# Designing a minibinder against a Streptomyces carboxylesterase

The target is a carboxylesterase family protein from an unclassified Streptomyces, possibly a single domain of it.

Target sequence: MAAVYSPSAYGTPALAWAALNTDRVFACPTLTSDRQLARHTATYAYEFADRQAPGLGYPQSPQLPLGAAHATDLPYLFDLGGRPASFTAAQNRLAAHMIDYWTAFARTGAPDHRNLPHWPQVPARATTPYVQRLDTGPGGIHRVDAAAEHHCRLWPQG

Starting binder: MLEEFVERFIKKFEKFAKKNGLEFEEDEDGNVYISSPSGKIKILVHPESGSLLKLQSEKGVLVLD

Backbone model:
Amino acid sequence: MAAVYSPSAYGTPALAWAALNTDRVFACPTLTSDRQLARHTATYAYEFADRQAPGLGYPQSPQLPLGAAHATDLPYLFDLGGRPASFTAAQNRLAAHMIDYWTAFARTGAPDHRNLPHWPQVPARATTPYVQRLDTGPGGIHRVDAAAEHHCRLWPQG
Amino acid sequence: MLEEFVERFIKKFEKFAKKNGLEFEEDEDGNVYISSPSGKIKILVHPESGSLLKLQSEKGVLVLD
Repeated sequence: MAAVYSPSAYGTPALAWAALNTDRVFACPTLTSDRQLARHTATYAYEFADRQAPGLGYPQSPQLPLGAAHATDLPYLFDLGGRPASFTAAQNRLAAHMIDYWTAFARTGAPDHRNLPHWPQVPARATTPYVQRLDTGPGGIHRVDAAAEHHCRLWPQG
Repeated sequence: MLEEFVERFIKKFEKFAKKNGLEFEEDEDGNVYISSPSGKIKILVHPESGSLLKLQSEKGVLVLD
């Protein structure tokens, strides 16, 4: 555990601790839920990964400690009253792609859209629960092995 | 209040649906839906942060990890 969540891997002891708790409390349980959903319906999972996204200043609650931190994807999805003036060209392109995925899902039941990377389903009989990473820049949108990224072998679900 | 926080984010979903030519509705229990040609899509948000948790339809689900 200490070798996986080392300060050298995450930058500081505090960041390593935060990553451990994110993986244990949020990421790995969510992937388990995704696998259960995928047995019954087409399931598409994403991870918003733009680390330079502007913060929204939302309060964090003890009941919702890790989910609240990811509200930074909202300005990319909802163009209501404009986007933050600090968005770069790359962030605006990511936001447009995310909107295209969402509206395709709303229209057809699948997020795939012409000229965007294919977004695979979470497999119904998954050995690997692939998740679409949504980040800026060339190759920023691609599938990832989220169970490996979050060290879910260390956090058995049950 | 936590409910006021969620209500602000529900209004954002309503504006999103309207901008994209989709119908928006909220039921008695506070569940939010967007209706499209592919069917009704249930929107689930985190009650305190208003973060999107998932979009749920008859054909599939799109989730945040």

All structures and effects described here are a model's predictions, unverified by experiment.

## Mutant 1

The starting binder, our reference, receives F to R at position 5, H to W at 46 and V to T at 61. F5 grazes target Y58, H46 has no lasting contact, and V61 rests on target T41 and T43. Is the predicted effect on affinity positive, negative, or null?

Null, so the reference stays. The binder shifts, R5 grazes target P75, and W46 finds no partner. T61 leans on target L37 and keeps its backbone hydrogen bonds to target A42 and Y44, which may matter more than its side chain.

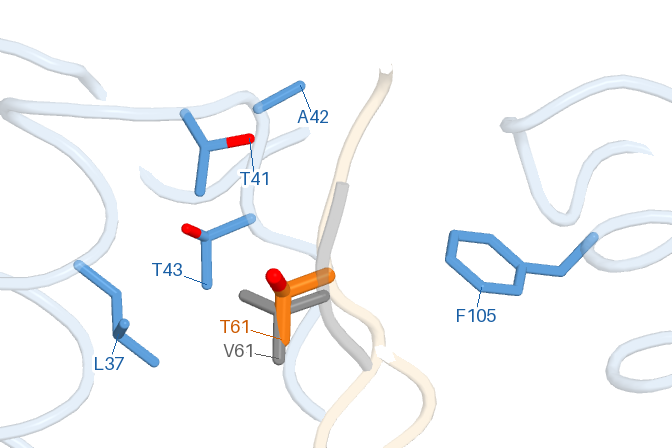
V to T at binder position 61 near target L37, T41 and T43, with the old side chain gray, the new one orange and target residues blue. The close-ups each come from a single predicted structure, whose polar contacts are dashed; some don't hold up in repeat predictions, and the text doesn't count them.

## Mutant 2

Take F to Y at position 13, F to I at 16 and L to I at 22. Both phenylalanines lie against target F78, while L22 brushes target A106. Do these mutations compromise predicted recognition?

No, recognition is essentially unaffected, and we keep the reference. I16 loses touch, but Y13 reaches target I99 and I22 meets target A106 and R107, perhaps compensating.

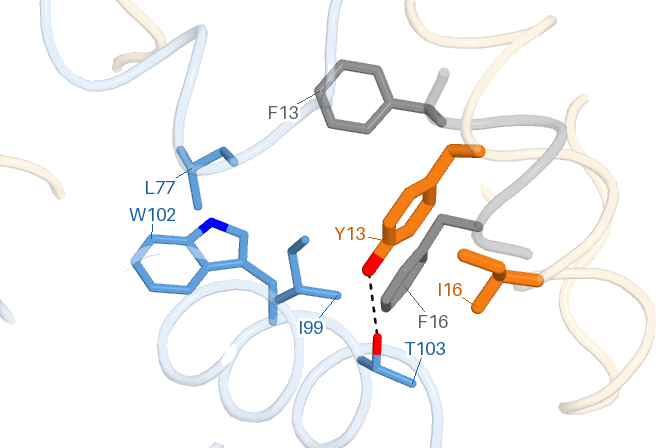
F to Y at position 13 and F to I at 16 near target I99 and W102, with the old binder overlaid on the new pose.

## Mutant 3

Now try S to H at position 38, L to D at 52 and K to H at 59. S38 hydrogen-bonds to the backbone of target A106 and R107, L52 touches target W102, and K59 touches target G109. In which direction, if any, does predicted binding move?

Downward: binding deteriorates, and the mutations are dropped. The model cannot place this binder reliably. A carboxylate beside tryptophan or a ring crowding serine's site could be responsible.

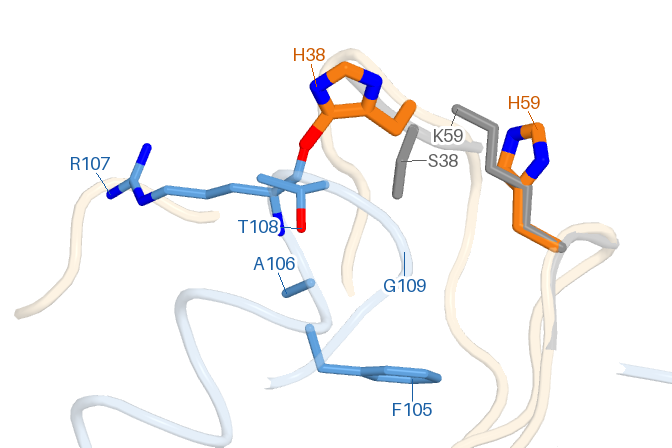
S to H at position 38 and K to H at 59, with target A106, R107 and G109.

## Mutant 4

Consider F to Y at position 5 and F to K at 9. F5 skims target Y58, and F9 sits against target L74. How does the modelled binding compare with the reference?

It is comparable, and the reference remains. Y5 has no stable partner, and K9 only grazes target H70 and L74, suggesting that the ring at 9 is dispensable.

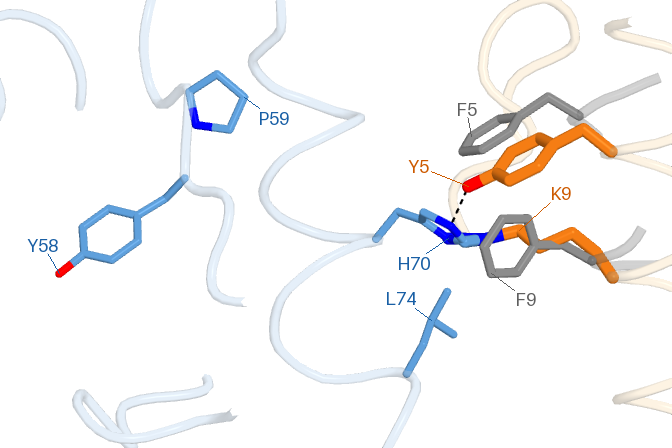
F to Y at position 5 and F to K at 9, with target Y58, H70 and L74.

## Mutant 5

Here we have K to F at position 11, a helix residue with no regular target contact. Would you predict a better or a worse binder?

Neither, so it is not kept. F11 finds no partner either, and a hydrophobic ring presumably offers little without a surface to cover.

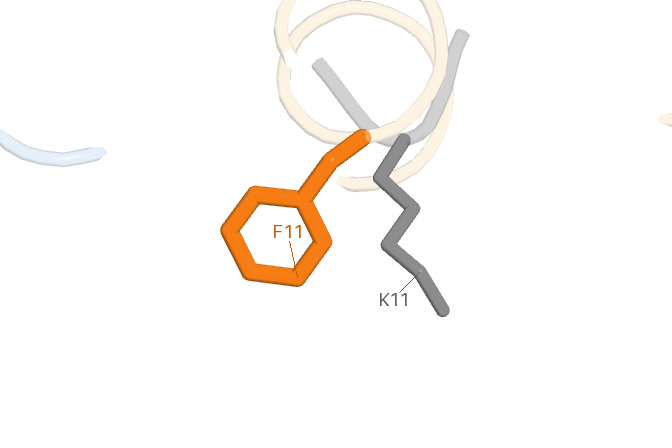
K to F at position 11, with no target residue close enough to draw.

## Mutant 6

Two binder loops change, with E to L at position 48 and E to M at 58. E48 has no persistent contact, and E58 brushes target T41. What would you expect this to do to binding strength, if anything?

It is predicted to weaken it greatly, and the reference stands. No dependable binding pose emerges. The old contacts do not explain this, though losing exposed charges might disturb the loops.

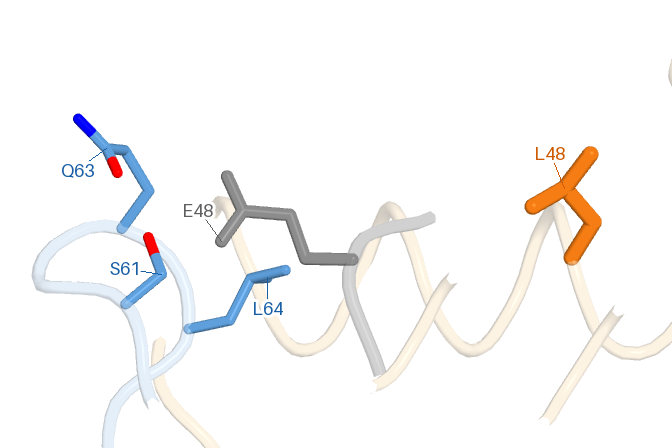
E to L at position 48, overlaid on the earlier pose near target S61, Q63 and L64.

## Mutant 7

Next come F to L at position 9, S to E at 38 and V to T at 63. F9 touches target L74, S38 bonds to the target backbone at A106 and R107, and V63 pairs with target Y44 and Y46. Is the computed effect on affinity positive, negative, or null?

Null, and nothing is carried forward. L9 and T63 preserve their predecessors' contacts. E38 gives up the hydrogen bonds but lies against target R107, whose positive charge may suit it.

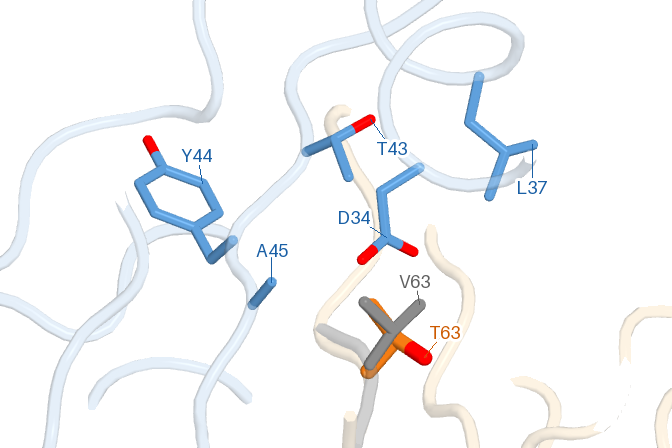
V to T at position 63, with target L37, Y44 and A45.

## Mutant 8

Take L to V at position 52, L to M at 55 and V to A at 61. L52 touches target W102, L55 covers target W102 and F105, and V61 meets target T41 and T43. Is predicted recognition compromised?

No, it is about the same, and the reference stays. V52 merely skims target Y46 and L74. M55 still covers both aromatic rings and A61 keeps the strand pairing, which probably suffices.

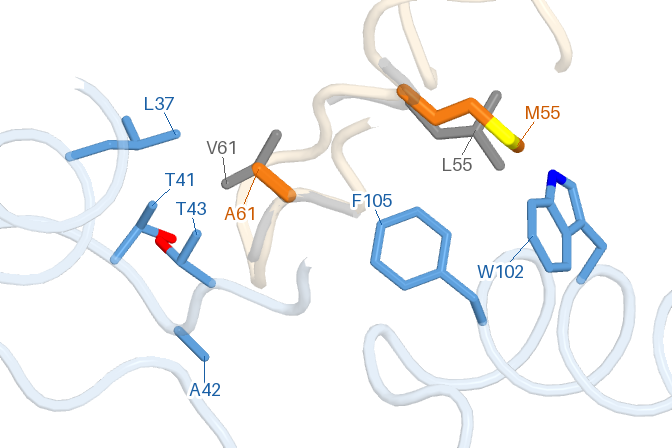
V to A at position 61 and L to M at 55, with target T41, T43, W102 and F105.

## Mutant 9

Try F to Q at position 9, S to D at 36 and S to R at 38. F9 rests on target L74, and both serines hydrogen-bond to the backbone of target A106. Which way, if either, does predicted binding go?

Downward, so these mutations are discarded. The model finds no trustworthy placement. Since position 9 tolerates lysine, suspicion falls on the other two: D36 cannot donate serine's hydrogen bond, and R38 may repel target R107.

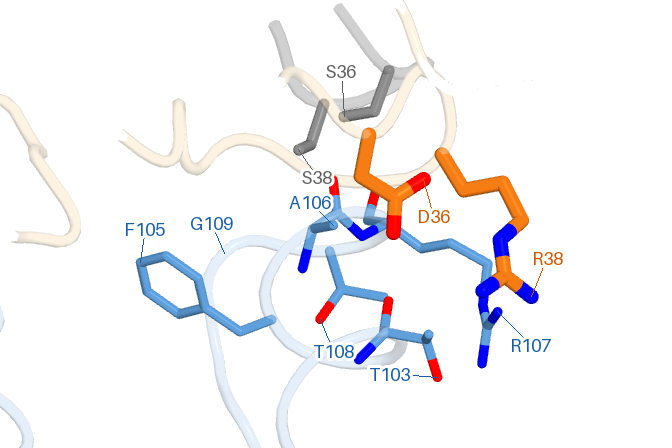
S to D at position 36 and S to R at 38, overlaid on the earlier pose beside target A106 and R107.

## Mutant 10

Now consider F to Y at position 9, S to Q at 49 and L to W at 64. These residues touch target L74, Y58 (faintly) and Y46, respectively. How does predicted binding compare with the reference?

It is comparable, so the reference holds. Y9 keeps target L74, Q49 grazes target F26, and W64 spans target Y46 and H70. There seems to be room for bulk, but little reward.

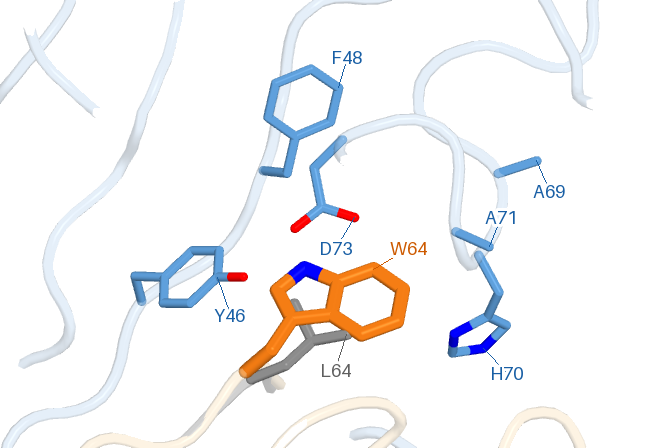
L to W at position 64, with target Y46 and H70.

## Mutant 11

The mutation is G to L at position 39, where the binder's third strand has no lasting target contact. Does the model make this a better or a worse binder?

A far better binder, and it becomes the reference. L39 lightly touches target F105, A106, T108 and G109. Binder F16 gains target W102 and binder I41 gains target F105, although binder S38 loses some contacts. Leucine may stiffen the strand and seat its neighbours, since its own contacts look too faint to explain the gain.

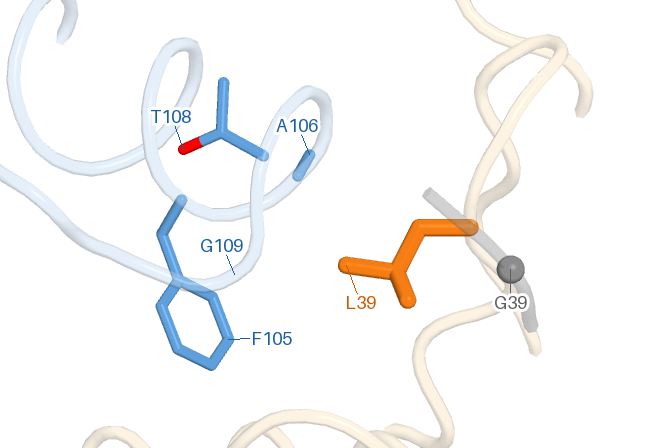
G to L at position 39, with target F105, A106, T108 and G109.

## Mutant 12

Take K to G at position 12 and L to P at 64. K12 now has no consistent partner, and L64 lies against target Y46. What change in binding strength would you expect, if any?

The prediction is stronger binding, and both mutations enter the reference. G12 grazes target F78 and D79, while P64 retains target Y46. The binder settles differently, and its K15 forms a salt bridge with target D79. That may help, but neither mutation can be credited alone.

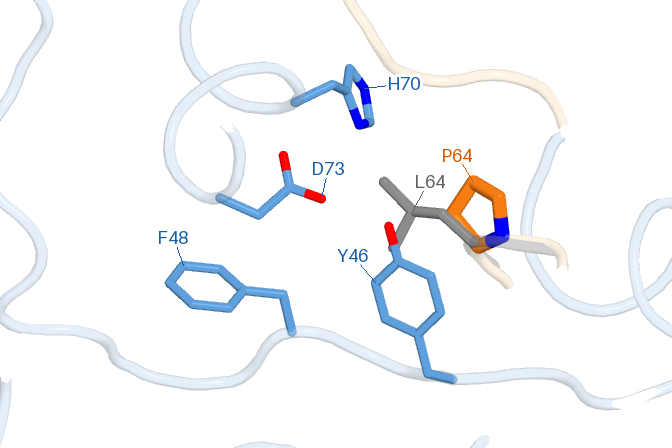
L to P at position 64, with target Y46, F48 and H70.

## Mutant 13

Try G to W at position 12, G to F at 50 and P to M at 64. G12 skims target F78 and D79, G50 skims target L74, and P64 touches target Y46. Is the predicted effect on affinity positive, negative, or null?

Null, leaving the reference in place. W12 covers target L74, F78 and L80, M64 adds target H70, and F50 finds nothing. Losses elsewhere, including binder F9's contact with target L80, may cancel the gains.

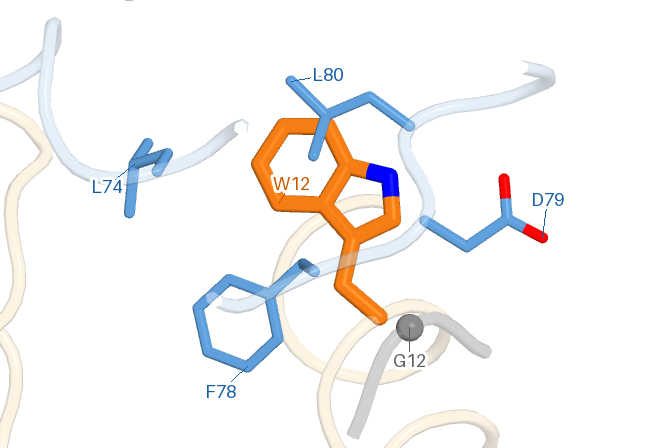
G to W at position 12, with target L74, F78 and L80.

## Mutant 14

Next are R to I at position 8, K to R at 15 and D to N at 65. R8 brushes target L80, K15 has its salt bridge to target D79, and D65 lies near target D34. Do they compromise predicted recognition?

No, recognition improves, and all three join the reference. I8 nestles against target L80, and R15 trades the salt bridge for a hydrogen bond to target D79's backbone. N65 hydrogen-bonds to target D34. Relieving repulsion between two carboxylates is a plausible benefit, though no mutant isolates it.

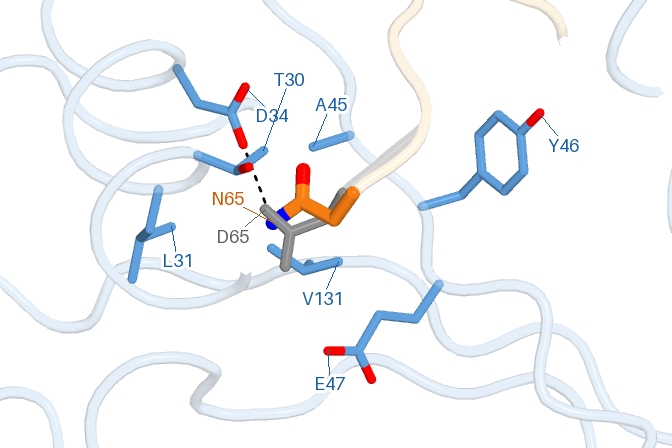
D to N at position 65, with target T30, D34 and V131.

## Mutant 15

Consider L to F at position 22 and V to T at 63. L22 touches target A106, while V63 rests on target A45 and pairs with target Y44 and Y46. In which direction does computed binding change, if at all?

In neither, and the reference stays. F22 spreads to target T103 and R107 without evident benefit. T63 keeps valine's contacts, probably because both branched side chains suit a strand.

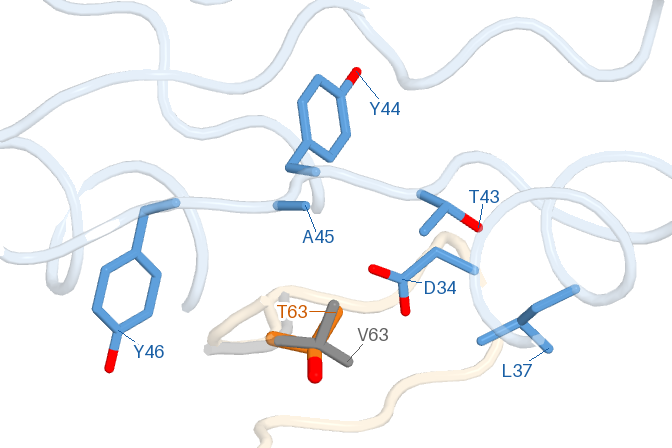
V to T at position 63, with target Y44, A45 and Y46.

## Mutant 16

Now take S to P at position 49 and L to Y at 52. S49 grazes target P65, and L52 currently touches target L74. How does predicted binding compare with the reference?

It is comparable, so neither is kept. P49 loses touch, while Y52 contacts target H70, A71 and L74 and hydrogen-bonds to target D73. That bond may simply replace bonds to water.

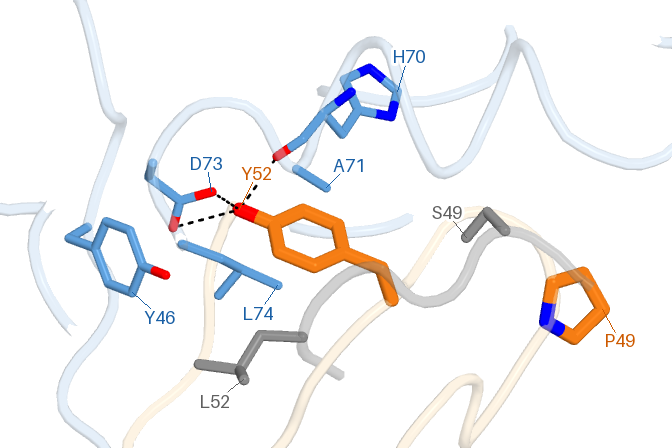
L to Y at position 52 and S to P at 49 near target H70, D73 and L74, with the old binder overlaid on the new pose.

## Mutant 17

Try F to I at position 13, L to F at 22 and S to A at 36. F13 meets target F78, L22 meets target A106, and S36 bonds to that alanine's backbone. Would you predict a better or a worse binder?

Neither, and the reference is retained. I13 keeps target F78, and F22 again adds target T103 and R107. A36 stays against target R107 without the hydrogen bond, which therefore seems expendable.

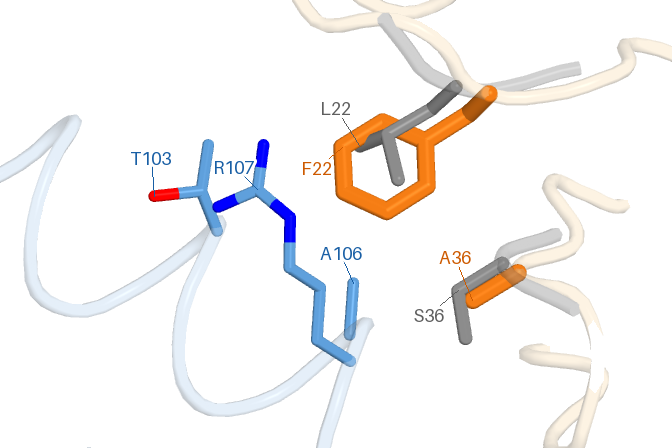
L to F at position 22 and S to A at 36, with target T103, A106 and R107.

## What this target wants

The best design is mutant 14, which includes the mutations of mutants 11 and 12. It is predicted to bind far better than the start, with a confidently modelled interface.

Final binder: MLEEFVEIFIKGFERFAKKNGLEFEEDEDGNVYISSPSLKIKILVHPESGSLLKLQSEKGVLVPN

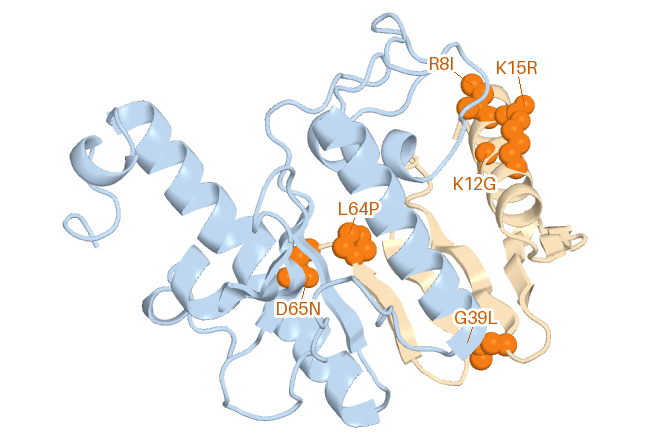
The final complex, with the target pale blue, the binder pale orange and side chains that differ from the start as orange spheres.

The predictions favor a binder strand at 61 to 65 that pairs with target A42, Y44 and Y46. Side chains at 61, 63 and 64 can vary, while L55 and L62 provide hydrophobic cover for target W102 and F105. At 65, the favored design has a neutral hydrogen-bonding amide facing target D34.

On the binder helix, they favor largely hydrophobic residues at 8, 9, 13 and 16 against target L74, F78 and L80, with a basic residue at 15 near target D79. Leucine in place of glycine at 39, beside target F105 to G109, is the only gain traced to a single mutation.

Small residues at 36 and 38 suit the surface around target A106 and R107, though glutamate at 38 is tolerated. Avoid, provisionally, aspartate at 36 or 52, histidine or arginine at 38, and hydrophobic replacements for both E48 and E58, all seen only in combinations predicted to bind worse. Extra aromatic bulk adds contacts in several places without improving predicted binding.